The starting design is a 66-residue minibinder aimed at a site-specific integrase from Weissella cibaria, and the model cannot place it on that target with confidence. Nothing here is measured: the structures and all effects on binding come from computer prediction.

Target sequence: SIRLPTPISKPDRSYRVDVYDRPQLAAFMDAVKDKYDNVDQYHKLAYLRLLAFTGIRNGEARALTWSDMHLDRDEPFIDVNKTMSDNTGHGVVINPPKTKAGSRKVMIDAETANILKRWRAIQGQALMRRGLPSNVVWTNQRLSGRISSNQPREWLLAAIRGTDVPQINVHGLRHTY

Starting binder: MVTEIIDQNGKSFDETAEKIEDHIPKGVEQIKLYKDKDGKKVAKLEIDLPEKEANEIIEEIRRLLQ

In silico complex, binder last:
């Protein structure tokens, strides 16, 4: 026989959705800005903005280099041409697209471009002060490498904690766009 | 074709990725950066091309890792 599931006691937090509607997206970005609009955490704001407003995959975003970013033009865009994932905790896997058709240009709005330019300036100053050139867009806070694949989820959850913004998977952000 | 290149100059996987990620030739299916059982840093390439073209790609990646 089939048993009805046991009711789960409700925690004091928002419900979950698969994708945000426009008001939820706006509230999400307000929460993200409230938490991360400062020099030390701006990469978190910029990263979550990128996912939500371009629709690219987390692995595609993580793999970006500044050579892929065409921000200083009237119609800014990003070349999306590879993914990156962790290799069993001890390395990196780079997956170029199998064909040219898998490589694409993603147009971005002006606000997203401005946020990315501000991150570039913040990161550039930090890199210059330490004499550590890098073409990696999403460097970690110590500038010792690229962000880990699980950090965006942690940033998302921390930004919405204590707000009325519903929970969402990082994957779901890309579908909002 | 699967081949491995020892990354003798690499200090970290992120530094190695930075050297090659903008120069990946067409036909490369995957690049895996890892440390083998002896502690050597390795770039493992999967290339879906005939041996002659694959060897050209392997030599290009080898030069980038010098």

The first variant is D14->K + L33->G, in the binder's first helix and second strand, where neither residue has reliable contacts. The pair is predicted to reduce affinity. Placement stays uncertain, so contacts offer no explanation, though glycine generally destabilizes strands.

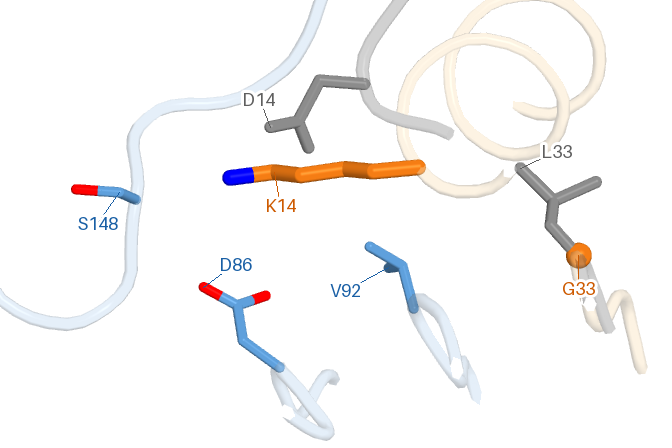
D14->K + L33->G near target D86, V92 and S148, with the old binder overlaid on the new pose, old side chains gray, new ones orange and target residues blue. Here and below, any dashes link polar atoms that lie close in one sampled model; the text goes by what most predictions agree on, which may be fewer bonds.

E29->K + K44->E reverses charges on the starting design's second and third strands, again without established contacts. Predicted affinity rises, making this the best design so far. The binder now settles with its first helix against the target and its second strand paired with target V92–I94. K29 only grazes target N95 and P96, and E44 makes no lasting contact, so the benefit may be indirect.

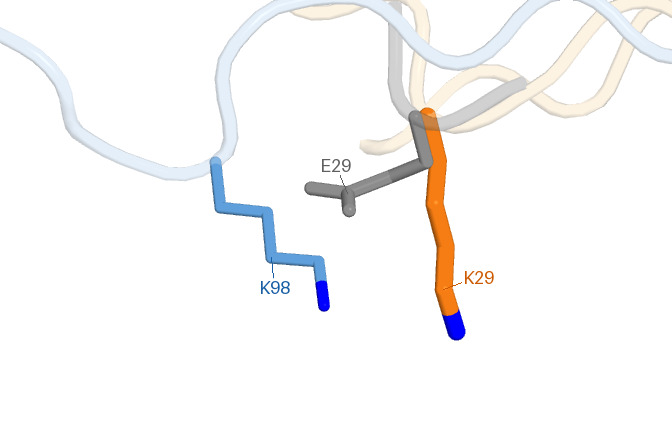
E29->K with target K98.

I24->V + Q30->Y changes a helix residue resting on target P96 and a strand residue that lies against target V93 and hydrogen-bonds to N95. Against the best design so far, modelled affinity is much lower, and the pose becomes uncertain. Valine may reach P96 less well, or tyrosine may fit poorly where glutamine bonded.

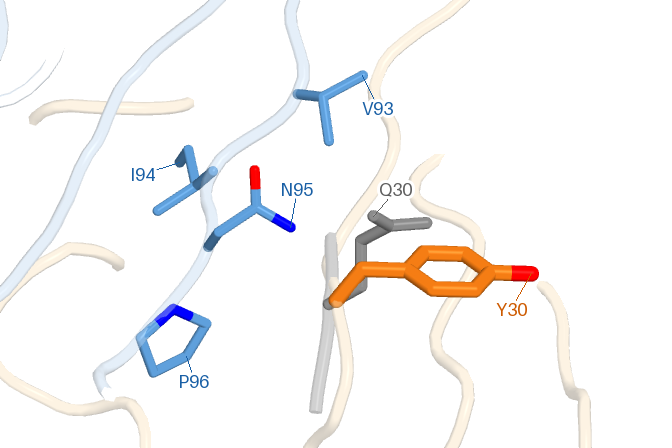
Q30->Y with target V93, I94, N95 and P96.

In D22->K + I31->Y, the helix aspartate hydrogen-bonds to target T65 and N135, near the like-charged D68, while the isoleucine pairs backbone to backbone with target I94. The substitutions are predicted to weaken binding. No dependable placement remains, suggesting that any relief of charge repulsion is outweighed by lost hydrogen bonds or a disturbed strand.

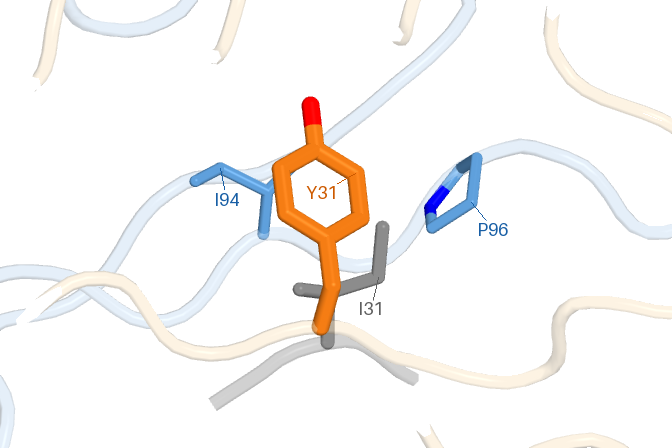
I31->Y with target I94 and P96.

A17->G + I31->L alters a helix alanine that brushes target M84 and I94, along with the isoleucine paired with I94. Computed affinity falls sharply, and the binder has no clear position. Glycine may loosen the helix, and leucine favors strands less than isoleucine does.

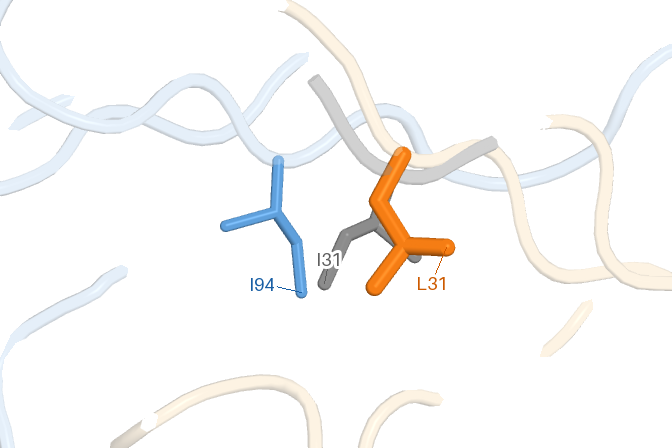
I31->L with target I94.

T3->K + L33->I combines a first-strand position lacking steady contact with a leucine that touches target V92 and bonds to its backbone. Expected affinity is higher, and both substitutions carry forward. I33 keeps the leucine's contacts, K3 stays uninvolved, and binder E21 now meets target K82. Isoleucine's branching near the backbone may steady the paired strand, though K3 could also contribute.

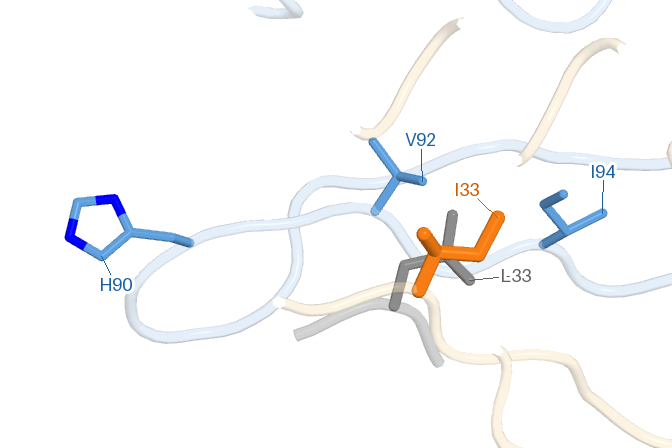
L33->I with target H90, V92 and I94.

I31->E + I33->Y replaces the isoleucines whose backbones bond to target I94 and V92. The prediction is a large loss of affinity, with no settled pose. Those bonds need no particular side chain, but a charge or a large ring may unsettle the strand that presents them.

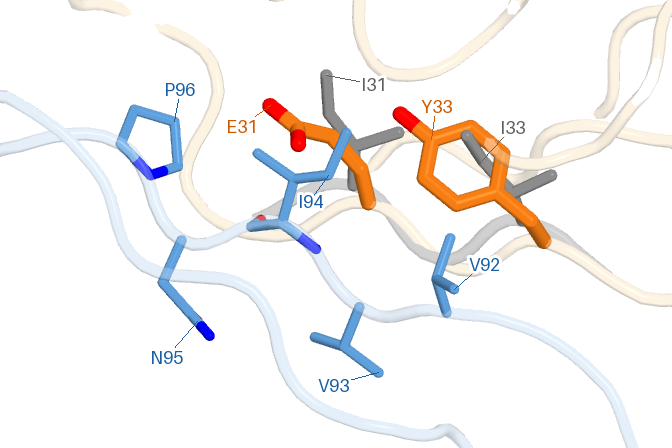
I31->E + I33->Y overlaid on the earlier pose, with target V92 through P96.

D14->W + I24->W puts tryptophans in the first helix, where D14 lies against target G145 and R146, bonding to the latter's backbone, and I24 rests on target P96. Predicted affinity drops steeply, and the model cannot seat the binder reliably. One or both rings may be too bulky.

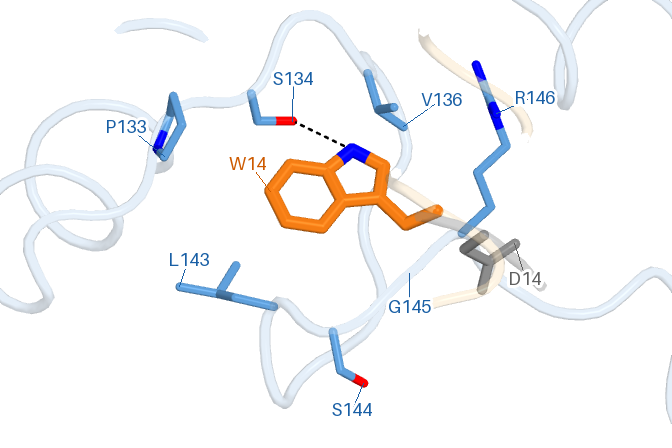
D14->W with target P133, S134, V136 and L143 through R146.

V28->A + I31->N changes a loop valine in light contact with target P96 and the strand residue paired with target I94. Modelled binding is far weaker, and the placement is doubtful. Asparagine is polar and a poor strand former, which could undermine the pairing, while alanine offers less hydrophobic surface.

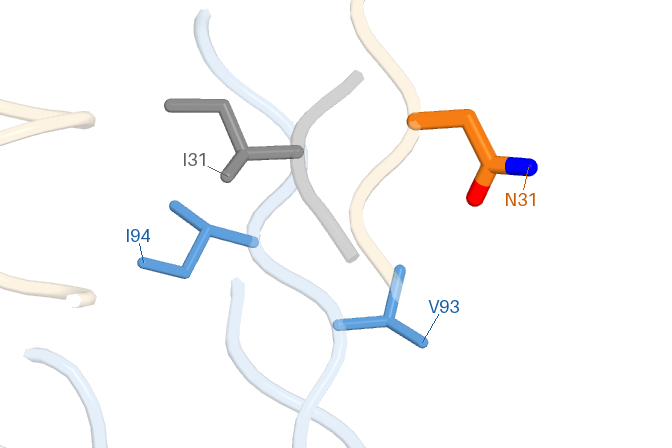
I31->N overlaid on the earlier pose, with target V93 and I94.

F13->T + E18->D shortens two helix residues. F13 lies against target H90 and G91, while E18 contacts target S134 and V136 and hydrogen-bonds to S134 and the N135 backbone. The pair is predicted to reduce affinity greatly, and no firm pose survives. Aspartate keeps the charge but probably lacks the reach, and threonine cannot supply the ring's broad surface.

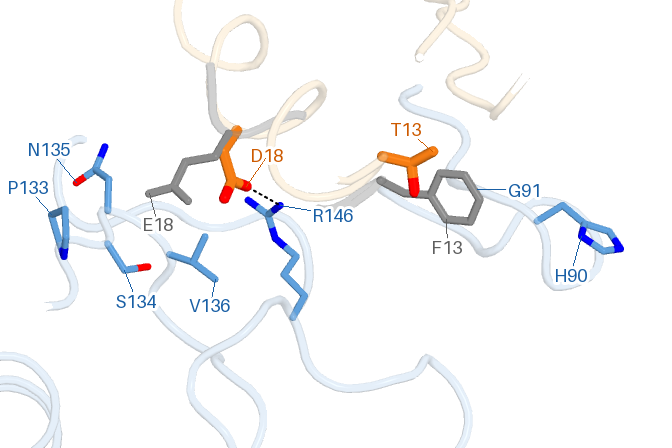
F13->T + E18->D with target H90, G91, P133 through V136 and R146.

D14->F + H23->F replaces the aspartate beside target G145 and R146 and a helix histidine with no steady contact. Computed affinity rises sharply, and this becomes the best design so far. F14 gives up the hydrogen bond but spreads across target V136, S144, G145 and R146, while F23 has no lasting partner. Binder E21 and D22 leave target T65, D22 forms a salt bridge with target K82, and I24 gains contact with target K82 and I94. A ring covering this loop patch is a plausible cause, although F23 is not tested separately.

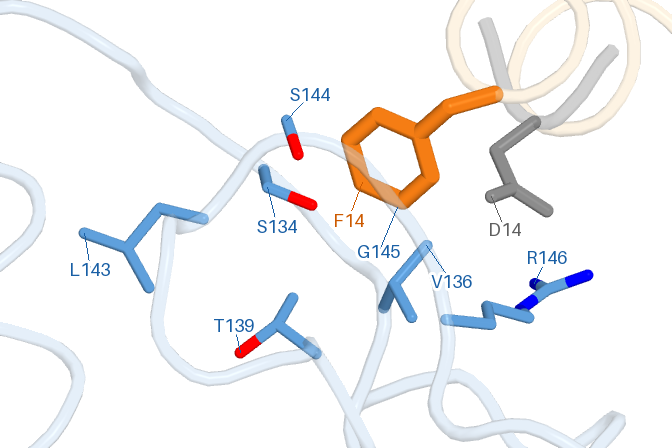
D14->F with target S134, V136, T139 and L143 through R146.

F13->L + E18->S trims the ring on target H90 and G91 and the glutamate bonded to target S134 and N135. Expected affinity is much lower. L13 and S18 only skim those sites. Binder D22 trades its salt bridge with target K82 for a hydrogen bond to N135, and I24 loses target K82 and I94. The smaller side chains seem to anchor the helix less well, letting it shift.

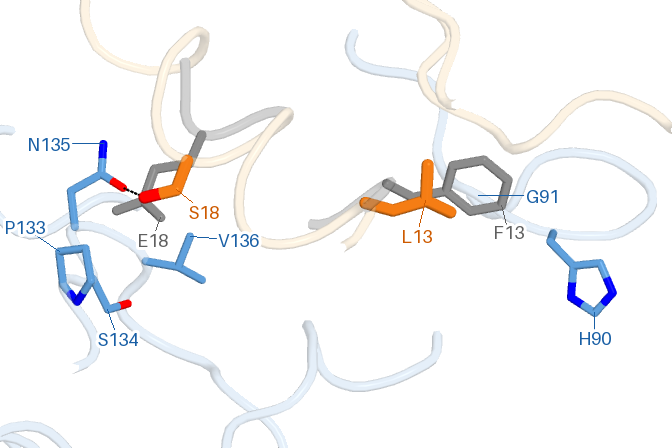
F13->L + E18->S with target H90, G91 and P133 through V136.

I31->Y + Y34->T changes the strand residue paired with target I94 and a tyrosine that grazes target N87 and H90. The predicted effect is a severe weakening, with no reliable placement. Both variants containing Y31 fare poorly, hinting that the ring fits badly, but each includes another substitution.

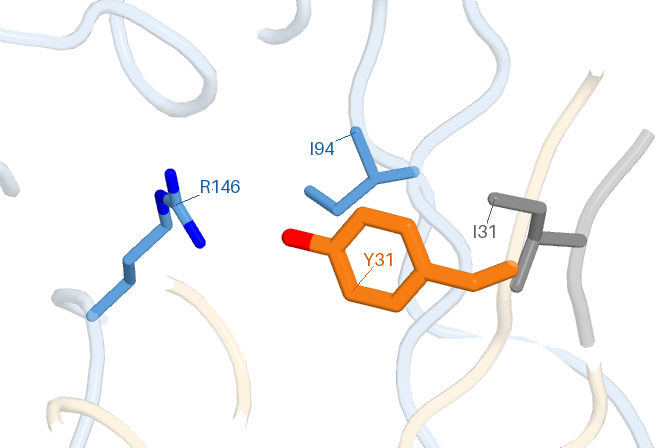
I31->Y with target I94 and R146.

D22->N + Q30->I alters the aspartate salt-bridged to target K82 and the glutamine against target V93. Modelled affinity falls a long way, and the pose is unresolved. Neutral asparagine cannot keep the salt bridge, and position 30 may prefer a flexible polar side chain to either hydrophobic replacement tried.

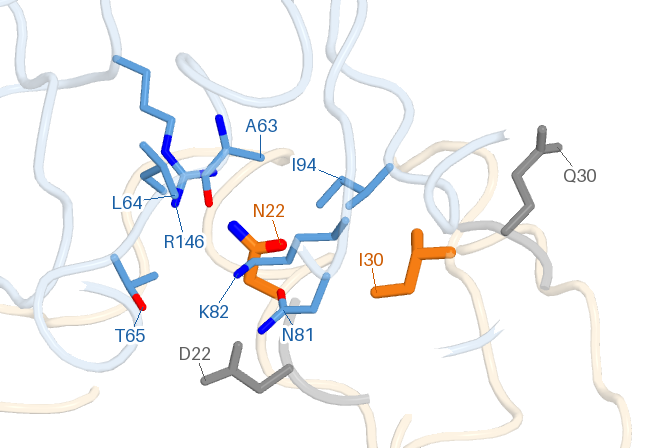
D22->N + Q30->I overlaid on the earlier pose, with target T65, N81, K82 and I94.

F14->N + E18->Y replaces the ring covering target V136 and S144–R146 and the glutamate bonded to target S134 and N135. Computed affinity is far lower, and the binder lacks a definite position. Asparagine probably covers too little of the patch, and tyrosine is unlikely to reproduce the carboxylate's hydrogen bonds.

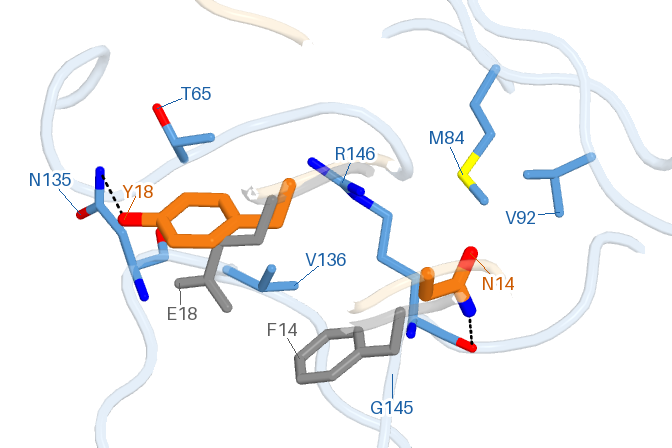
F14->N + E18->Y with target N135, V136, G145 and R146.

E21->I + I31->A changes a helix glutamate that touches target K82 and forms a salt bridge with R146, plus the isoleucine paired with target I94. The substitutions are predicted to cut affinity heavily. I21 nestles among target A63, T65, K82 and I94, and A31 keeps the backbone bond, but both the E21 and D22 salt bridges disappear. The added hydrophobic contact apparently cannot offset the lost charge pairing, the smaller strand residue, or both.

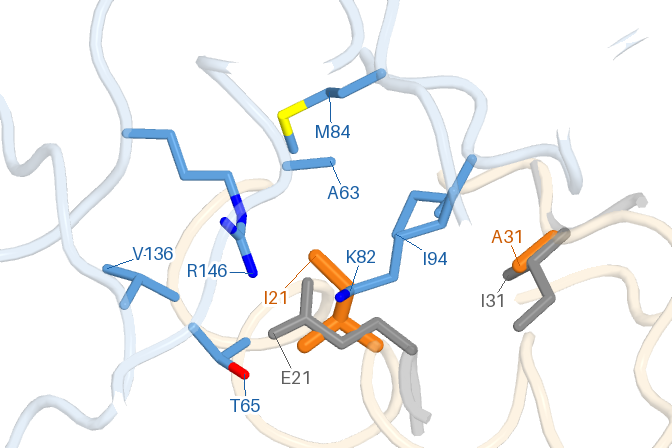
E21->I + I31->A with target A63, T65, K82, I94 and R146.

The best design overall carries T3->K + D14->F + H23->F + E29->K + L33->I + K44->E. It has a confidently modelled interface and far higher predicted affinity than the start.

Final binder: MVKEIIDQNGKSFFETAEKIEDFIPKGVKQIKIYKDKDGKKVAELEIDLPEKEANEIIEEIRRLLQ

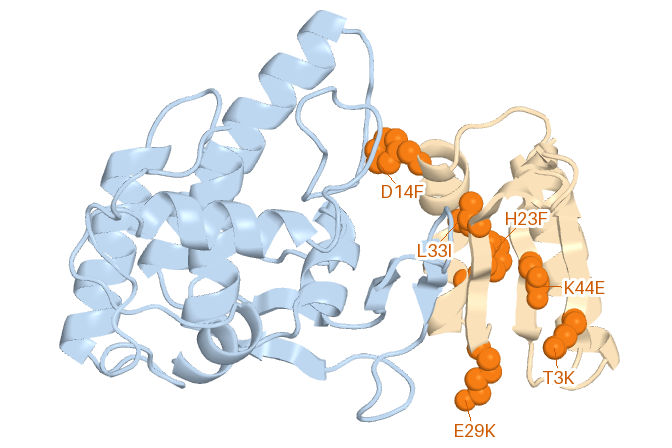
The final complex, with the target pale blue, the binder pale orange and side chains that differ from the start as orange spheres.

Because the substitutions come in pairs, preferences at single positions are inferences. The predictions favor a binder strand paired with the target's, with isoleucines at 31 and 33 making backbone bonds to target I94 and V92, and Q30 and K32 lying against target V93.

On the binder's helix, they favor phenylalanine at 13 against target H90 and G91, and at 14 over target V136 and S144–R146. Position 18 suits a glutamate long enough to bond with target S134 and N135, while acidic E21 and D22 pair with target R146 and K82 respectively. At the helix end, I24 meets target K82 and I94–P96, and P25 rests on target N81.

The changes to avoid, on these predictions, are shrinking the helix anchors, removing the acids' charges, placing tryptophans at 14 and 24 together, introducing glycine into the helix or strand, and replacing I31, where even leucine appears only in a variant predicted to bind much more weakly.